# Fitting an antibody Fv to a DUF2794 domain-containing protein

The site on this DUF2794 domain-containing protein posed a mixed chemical problem. Its helix and strands placed nonpolar side chains close to charged ones, so a binder had to cover greasy surface without leaving buried polar groups unpaired. All structures and binding outcomes described here were predicted by computation, not measured.

Target sequence: MNMSPPSPFSAGQAPTQVAFDRREMAVILGLYGRMVAAGEWRDYGISMLSDMAVFSVFRRTAEHPLYRIEKRPRLRNRQGMYAVVGMDGQVLKRGQDLTSVLRVLERKLIRVVRPD

Starting Fv: VH: QVQLVESGGGVVQPGRSLRLSCAASGFTFSSYAMHWVRQAPGKGLEWVAVIFSDGNASYSVDSVKGRFTISRDNSKNTLFLQMNSLRAEDTAVYYCAKNKGRRFIFGAMDVWGQGTTVTVSS VL: QSVLTQPPSVSAAPGQKVTISCSGSSSNLGYFAASWYQQLPGTAPKLLIYDNNKRPSGIPDRFSGSKSGTSTTLGITGLQTGDEADYYCGTLDVSLVAIVFGGGTKLTVL

Predicted structure:
């Protein structure tokens, strides 16, 4: 017997999980791999909800997420369906193109990979 | 102590369906992603699918996409693989495996079952 | 055939050392940690190495792993006849969004 999970999201929408498709996951995992290689990220979590998909990155398994990469299809025709969100809930970048949005984290990669 | 036991394998004709089960014990099943991995006779390992700890997302290898569905029932500590439109090349031992990490779903697989055999032949 | 390339077989005498190589690409071993699995005849695979070079509890330190660039290597010292098995490397491939394994290496202890 399945229990129905509560849906905290929009009234009138049928529950449908938002997911990262294969191309989206390849872009995200490519960045993740580079950040792990640089020693900055250690772990990730993925949540697929009725109105959004979230890829969360962590420095340590037990910590709060450093960043969240969000996909919200309802915002496609507004501010953009992809976002990077920081630890304090601040939207660091939002837009329609995932690769462009993720550049905010790639700039942090440049700063992380410093000599000495 | 940590244990995975597969069941549901058998001999079936092409085009038929089977449902595999994997009973888990000795760990908090709902905290870990779970995998299916198969091994054709005399061949190497082939990863088939993974499902998130909460069951809300999954990924699978292209050769089974649209035919196989991974699912889980966390209240019963059970992983499933629904296999439809079976083909001869699906003949293999099917293993369930526990993802080592709690959050990431593409990690090393630290606990494996002993497998259940699926044979698809005319 | 396999996304990750391993030699089909290796052999060495009891007490000796052997290494098993596994070659990948930037889309897999170039970014992601390697794992190694042992499959004794007629049994399920068993994790030997994760995160490139870490051993799970119960795996003796004569098994070791390393990764450099797009390649990983399993080292086994003090070979015993009980080490005869198939050995597989594994990792995530970003292009496939899938775990990929090498084709396996059969170790024979002569």
């Amino acid at each position: 017997m399945n229990m129905s999970p509560p849906s905290p999201f929009s009234a009138g929408q049928a529950p449908t999980q938002v997911a990262f498709d294969r191309r989206e996951m390849a872009v995200i995992l490519g960045l993740y791999g580079r950040m792990v290689a640089a020693g900055e990220w250690r772990d990730y979590g993925i949540s697929m909800l009725s109105d959004m998909a979230v890829f969360s990155v962590f420095r340590r398994t037990a910590e709060h997420p450093l960043y969240r990469i969000e996909k919200r299809p309802r915002l496609r025709n507004r501010q953009g369906m992809y976002a990077v969100v920081g630890m304090d809930g601040q939207v660091l970048k939002r837009g329609q193109d995932l690769t462009s949005v993720l550049r905010v984290l790639e700039r942090k990669l440049i700063r992380v990979v410093r000599p000495d | 102590q940590v244990q995975l036991v597969e069941s549901g394998g058998g001999v079936v004709q092409p085009g038929r369906s089977l449902r595999l089960s994997c009973a888990a014990s000795g760990f908090t099943f709902s905290s870990y992603a779970m995998h299916w991995v198969r091994q054709a006779p005399g061949k190497g390992l082939e990863w088939v699918a993974v499902i998130f700890s909460d069951g809300n997302a999954s990924y699978s290898v292209d050769s089974v996409k649209g035919r196989f569905t991974i699912s889980r029932d966390n209240s019963k500590n059970t992983l499933f693989l629904q296999m439809n439109s079976l083909r001869a090349e699906d003949t293999a031992v099917y293993y369930c495996a526990k993802n080592k990490g709690r959050r990431f779903i593409f990690g090393a697989m630290d606990v494996w079952g002993q497998g259940t055999t699926v044979t698809v032949s005319s | 055939q396999s996304v990750l390339t391993q030699p089909p077989s290796v052999s060495a005498a009891p007490g000796q050392k052997v290494t098993i190589s596994c070659s990948g690409s930037s889309s897999n071993l170039g970014y992601f940690a390697a794992s190694w699995y042992q499959q004794l005849p007629g049994t399920a695979p068993k994790l030997l190495i994760y995160d490139n070079n870490k051993r799970p509890s119960g795996i003796p330190d004569r098994f070791s792993g390393s990764k450099s660039g797009t390649s990983t290597t399993l080292g086994i010292t003090g070979l015993q006849t009980g080490d005869e098995a198939d050995y597989y490397c594994g990792t995530l491939d970003v292009s496939l969004v899938a775990i990929v394994f090498g084709g396996g290496t059969k170790l024979t202890v002569l």

Residues are numbered sequentially along each chain, not by an antibody scheme. Each variant was built on and compared with the reference, the best design up to that point.

1. Light-chain F32H left predicted affinity about where it was. In CDR-L1, Phe32 had rested against target Leu29 and Gly33, whereas the smaller, more polar histidine only grazed them. Close packing here seemed to contribute little, and the starting design remained the reference.

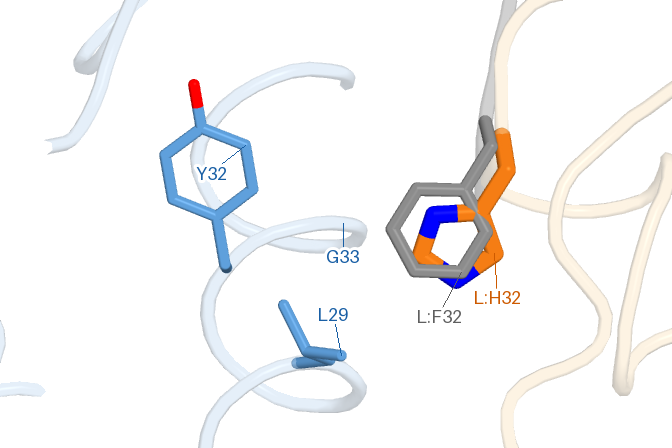
Light-chain F32H is shown with the old side chain gray, the new one orange, and target Leu29, Tyr32 and Gly33 blue. Throughout, dashed lines are the polar contacts of just the one model drawn; the discussion ignores those that don't recur across predictions.

2. Light-chain V97D seemed to hurt modelled binding severely. Val97 in CDR-L3 had lain against Arg22, Met25 and Ala26 of the target helix, and the aspartate variant could not be placed reliably. A carboxylate was probably too costly to strip of water on this largely nonpolar patch, even with an arginine nearby.

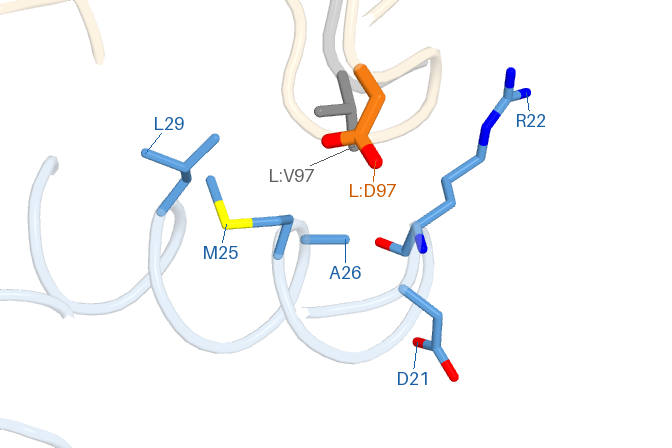
Light-chain V97D is laid onto the reference pose beside target Arg22, Met25 and Ala26.

3. Heavy-chain F52N+Y59R+I105V probably impaired binding, according to the prediction. In CDR-H2, Phe52 had covered target Ile46 and Met48, and Tyr59 had met target Met25. In CDR-H3, the Ile105 backbone had hydrogen-bonded to target Tyr44. No dependable structure emerged for the variant. Replacing aromatic rings with polar or charged groups may have weakened hydrophobic packing, but no single mutation could be blamed.

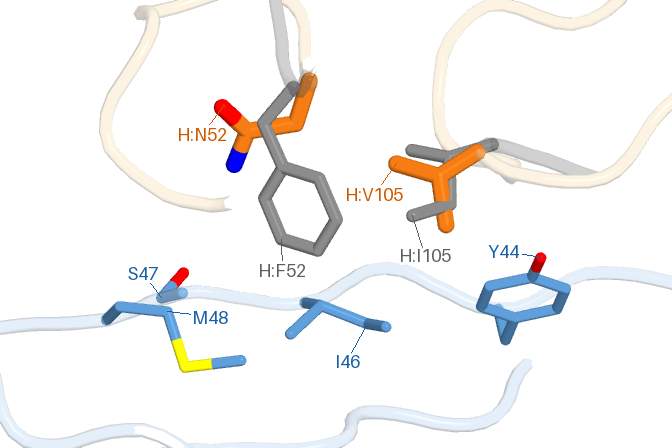
Heavy-chain F52N and I105V are laid onto the reference pose near target Tyr44, Ile46 and Met48.

4. Checked in silico, light-chain V94L looked like a large downgrade. Val94 in CDR-L3 had touched target Ala26 and Leu29, and with leucine the binding geometry became uncertain. Since both side chains are hydrophobic, the likely difficulty was leucine's longer reach in a tight space against the helix.

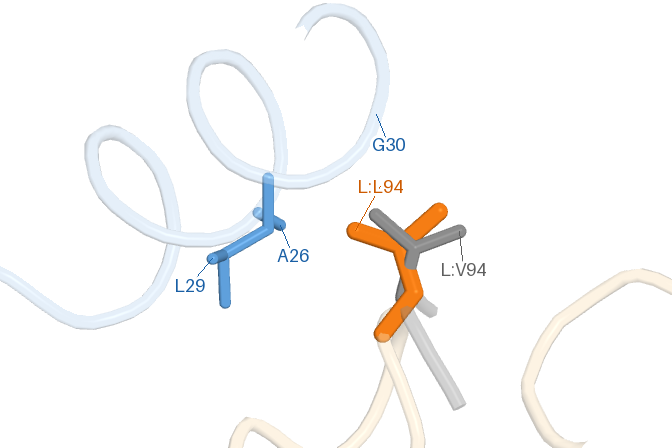
Light-chain V94L is shown with target Ala26, Leu29 and Gly30.

5. Light-chain L96E roughly retained the reference's predicted affinity. Leu96 in CDR-L3 had only brushed target Arg22, while Glu96 hydrogen-bonded to it through its backbone in a shifted pose. The new negative charge formed no evident salt bridge, which may explain the lack of benefit. The mutation was not kept.

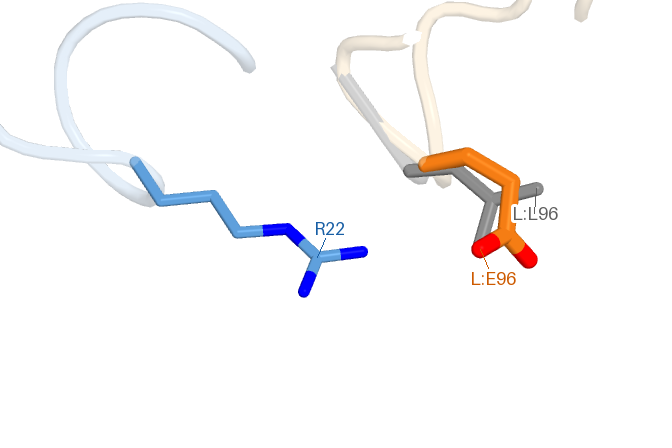
Light-chain L96E is shown with target Arg22.

6. Light-chain V97S appeared to hurt computed binding badly. No trustworthy arrangement replaced the one in which valine met target Arg22, Met25 and Ala26. Serine is small and neutral, so charge alone was unlikely to explain the earlier aspartate result. Together, the two variants suggested a need for valine's nonpolar bulk.

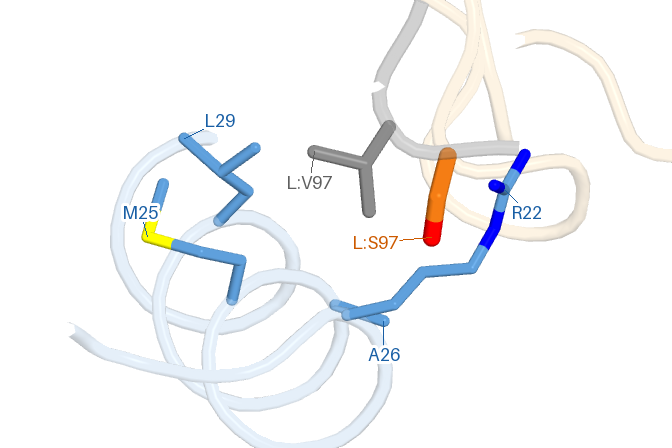
Light-chain V97S is shown with target Arg22, Met25, Ala26 and Leu29.

7. Heavy-chain F104W+F106L with light-chain L96V was predicted to impair binding. In CDR-H3, Phe104 had leaned on target Asp43 and Tyr44, and Phe106 had skimmed target Met25, Leu29 and Tyr44. Light-chain Leu96 had scarcely reached target Arg22. The larger tryptophan may have crowded the strand, but with no reliable pose and three simultaneous mutations, the cause stayed open.

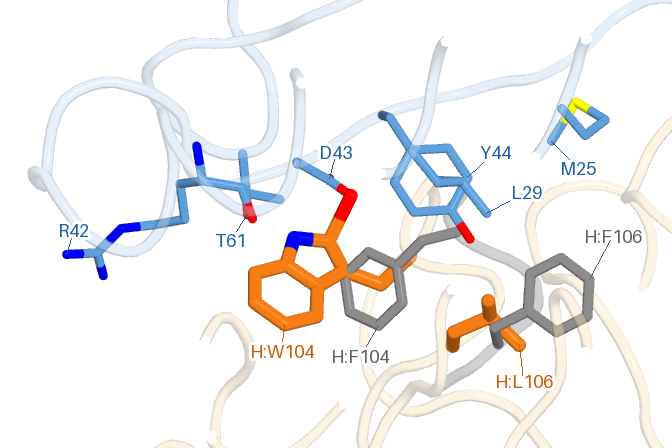
Heavy-chain F104W and F106L are shown with target Met25, Leu29, Asp43 and Tyr44.

8. In silico, light-chain V94A looked like a large upgrade, and it became the reference. Alanine kept valine's contact with target Leu29 but gave up Ala26, and light-chain Phe32 also lost its packing against target Leu29. These lost contacts did not explain the gain. Read alongside V94L, however, the result suggested a steric limit, with a lone methyl group letting the loop sit more comfortably against the helix.

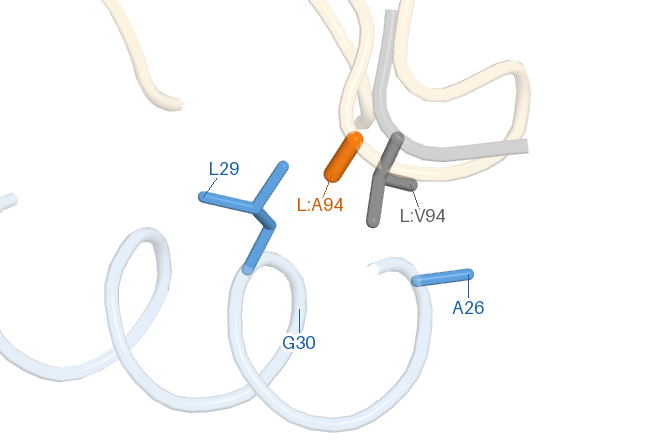
Light-chain V94A is shown with target Ala26, Leu29 and Gly30.

9. Heavy-chain F52L+F104S with light-chain F32H greatly improved predicted affinity, and all three mutations were carried forward. Heavy-chain Leu52 preserved the hydrophobic contact with target Ile46 and Met48. Heavy-chain Ser104 gave up phenylalanine's contact with target Asp43 but stayed against Tyr44, forming a backbone-to-backbone hydrogen bond with it. Light-chain His32 only grazed target Leu29 and Gly33, where phenylalanine had rested on target Tyr32 and Gly33. As the pose moved, heavy-chain Arg103 and Phe106 and light-chain Tyr31 gained packing against target Thr61, Leu29 and Ala37, respectively. The small serine plausibly let CDR-H3 approach the strand, although its contribution was not isolated.

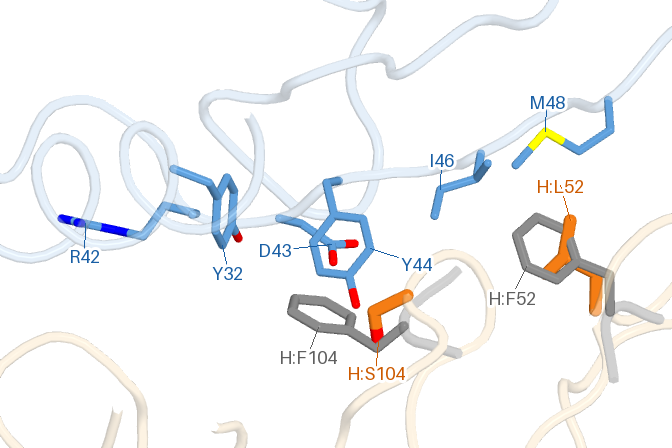
Heavy-chain F104S and F52L are shown with target Asp43, Tyr44, Ile46 and Met48.

10. Heavy-chain R102P seemed neutral for modelled binding. Neither arginine nor proline at this CDR-H3 position made lasting contact with the target. The loop apparently tolerated both the lost charge and the more restricted backbone, and the reference was unchanged.

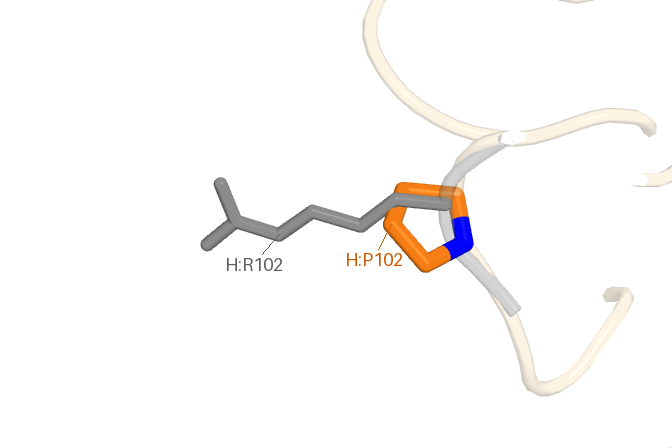
Heavy-chain R102P is shown with no target residue close enough to draw.

11. Heavy-chain A57G probably improved binding, by the prediction, and joined the reference. Ala57 in CDR-H2 had pressed on target Met48, which glycine hardly reached. In the shifted pose, heavy-chain Tyr59 gained contact with that methionine, and heavy-chain Arg103 with target Asp43. Arg103 lost its packing and hydrogen bond to target Thr61, and heavy-chain Asn56 lost a hydrogen bond to the target Met48 backbone. Removing the methyl group may have given the loop room or flexibility to settle differently.

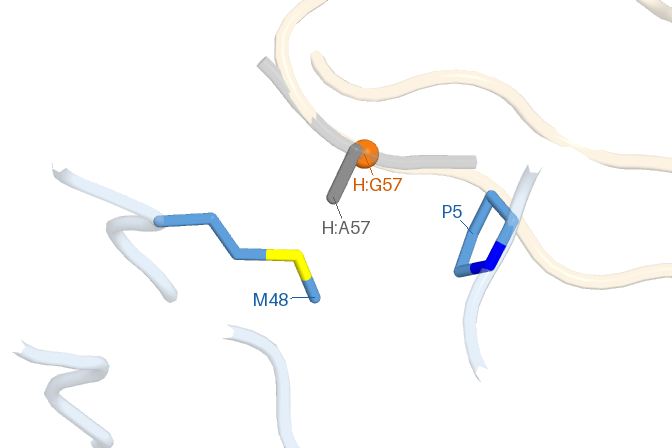
Heavy-chain A57G is shown with target Pro5 and Met48.

12. Heavy-chain R103V with light-chain H32Y+A94H looked like a large downgrade in silico. The pose shifted, and heavy-chain Val103 kept contact with target Phe58 but lost arginine's packing and salt bridge with Asp43. Light-chain Tyr32 replaced histidine's glancing contacts with packing on target Gly33 and a hydrogen bond to the Leu29 backbone. Light-chain His94 reached target Gly30 as well as Leu29. The lost charge pair and renewed bulk at light-chain position 94 were both plausible causes, and could not be separated.

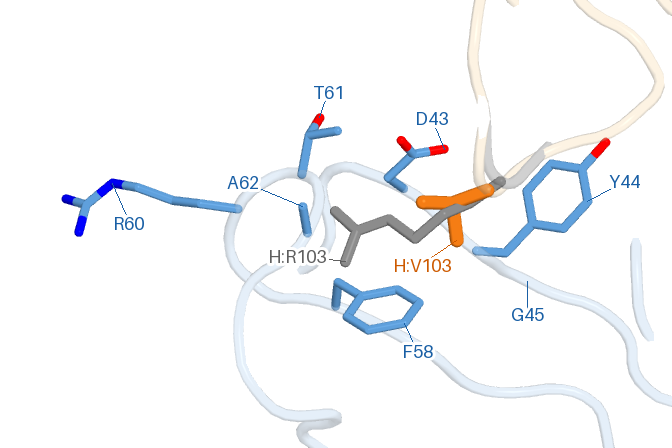
Heavy-chain R103V is shown with target Asp43, Phe58 and Thr61.

13. With heavy-chain N56V+S104R and light-chain L92F, predicted affinity diminished relative to the reference. Heavy-chain Val56 in CDR-H2 kept contact with target Gln17 and added Met48. Heavy-chain Arg104 retained serine's interactions with target Tyr44 and added a salt bridge to Asp43. Light-chain Phe92 in CDR-L3 met target Leu29, as leucine had. However, the pose moved, and light-chain Ala94 and Val97 lost their packing against target Leu29 and Met25, respectively. The local gains may have come at the expense of the fit along the helix.

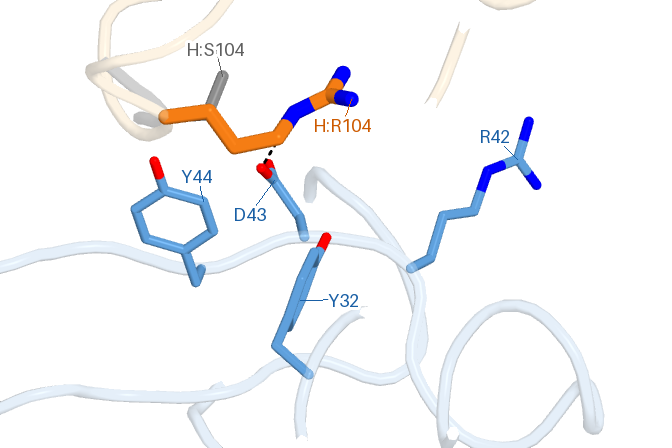
Heavy-chain S104R is shown with target Tyr32, Arg42, Asp43 and Tyr44.

14. Heavy-chain Y59N with light-chain G30V+Y31K seemed to hurt predicted binding severely. Heavy-chain Tyr59 had covered target Met25 and Met48 and hydrogen-bonded to the Phe20 backbone. In CDR-L1, Tyr31 had lain across target Gly33, Arg34 and Ala37, while Gly30 had just reached target Pro115. The variant's placement was unresolved. Losing both rings probably removed useful packing, and lysine may have been repelled by target Arg34, but neither effect was isolated.

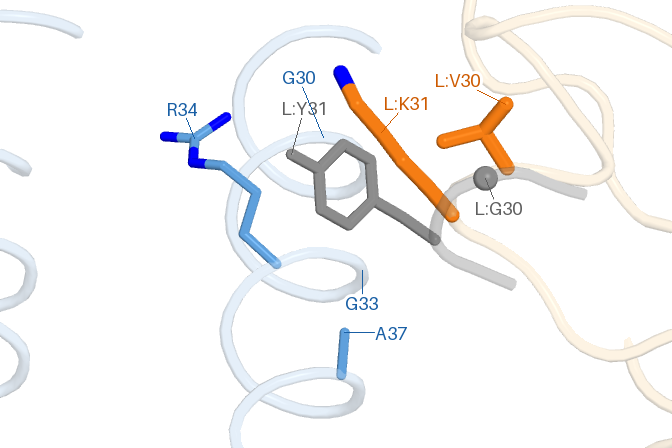
Light-chain Y31K and G30V are shown with target Gly30, Gly33, Arg34 and Ala37.

The best design overall was variant 11, carrying heavy-chain F52L+A57G+F104S and light-chain F32H+V94A. Its predicted binding was far better than that of the start, and its interface was modelled with confidence.

Final Fv: VH: QVQLVESGGGVVQPGRSLRLSCAASGFTFSSYAMHWVRQAPGKGLEWVAVILSDGNGSYSVDSVKGRFTISRDNSKNTLFLQMNSLRAEDTAVYYCAKNKGRRSIFGAMDVWGQGTTVTVSS VL: QSVLTQPPSVSAAPGQKVTISCSGSSSNLGYHAASWYQQLPGTAPKLLIYDNNKRPSGIPDRFSGSKSGTSTTLGITGLQTGDEADYYCGTLDASLVAIVFGGGTKLTVL

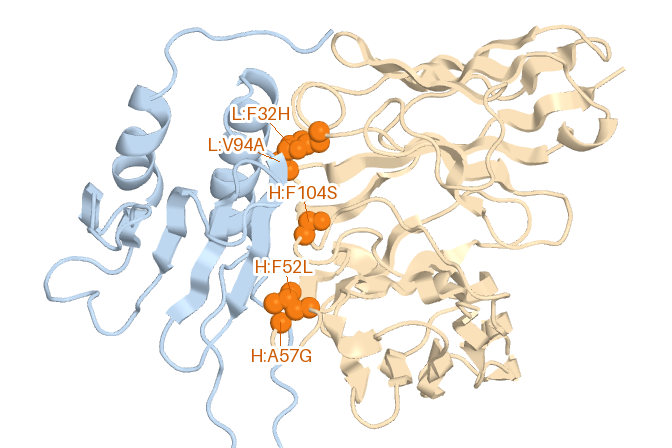
The final complex is shown with the target pale blue, the binder pale orange, and side chains that differ from the start as orange spheres.

Along the target helix, the predictions favored closely fitted nonpolar groups. The clearest preferences were light-chain Val97 against target Arg22, Met25 and Ala26, and the small light-chain Ala94 against target Leu29. Light-chain Leu92 and heavy-chain Phe106 shared that leucine, while the ring of light-chain Tyr31 lay farther along the helix.

At the strands, the favored design placed hydrophobic heavy-chain Leu52 on target Ile46 and Met48, with heavy-chain Gly57 and aromatic Tyr59 nearby. The backbone of heavy-chain Ser104, Ile105 and Phe106 hydrogen-bonded to target Tyr44. Heavy-chain Arg103 and Asp62 formed salt bridges with target Asp43 and Arg22, respectively. Apart from Gly57, these preferences rested on combined mutations or on modelled contacts alone.

The predictions disfavored polar residues at light-chain position 97 and bulk at light-chain position 94. Less directly, they argued against large side chains at heavy-chain position 104, and against giving up heavy-chain Tyr59, heavy-chain Arg103 or light-chain Tyr31. Added contacts did not reliably help, and every predicted improvement came from a variant with smaller side chains.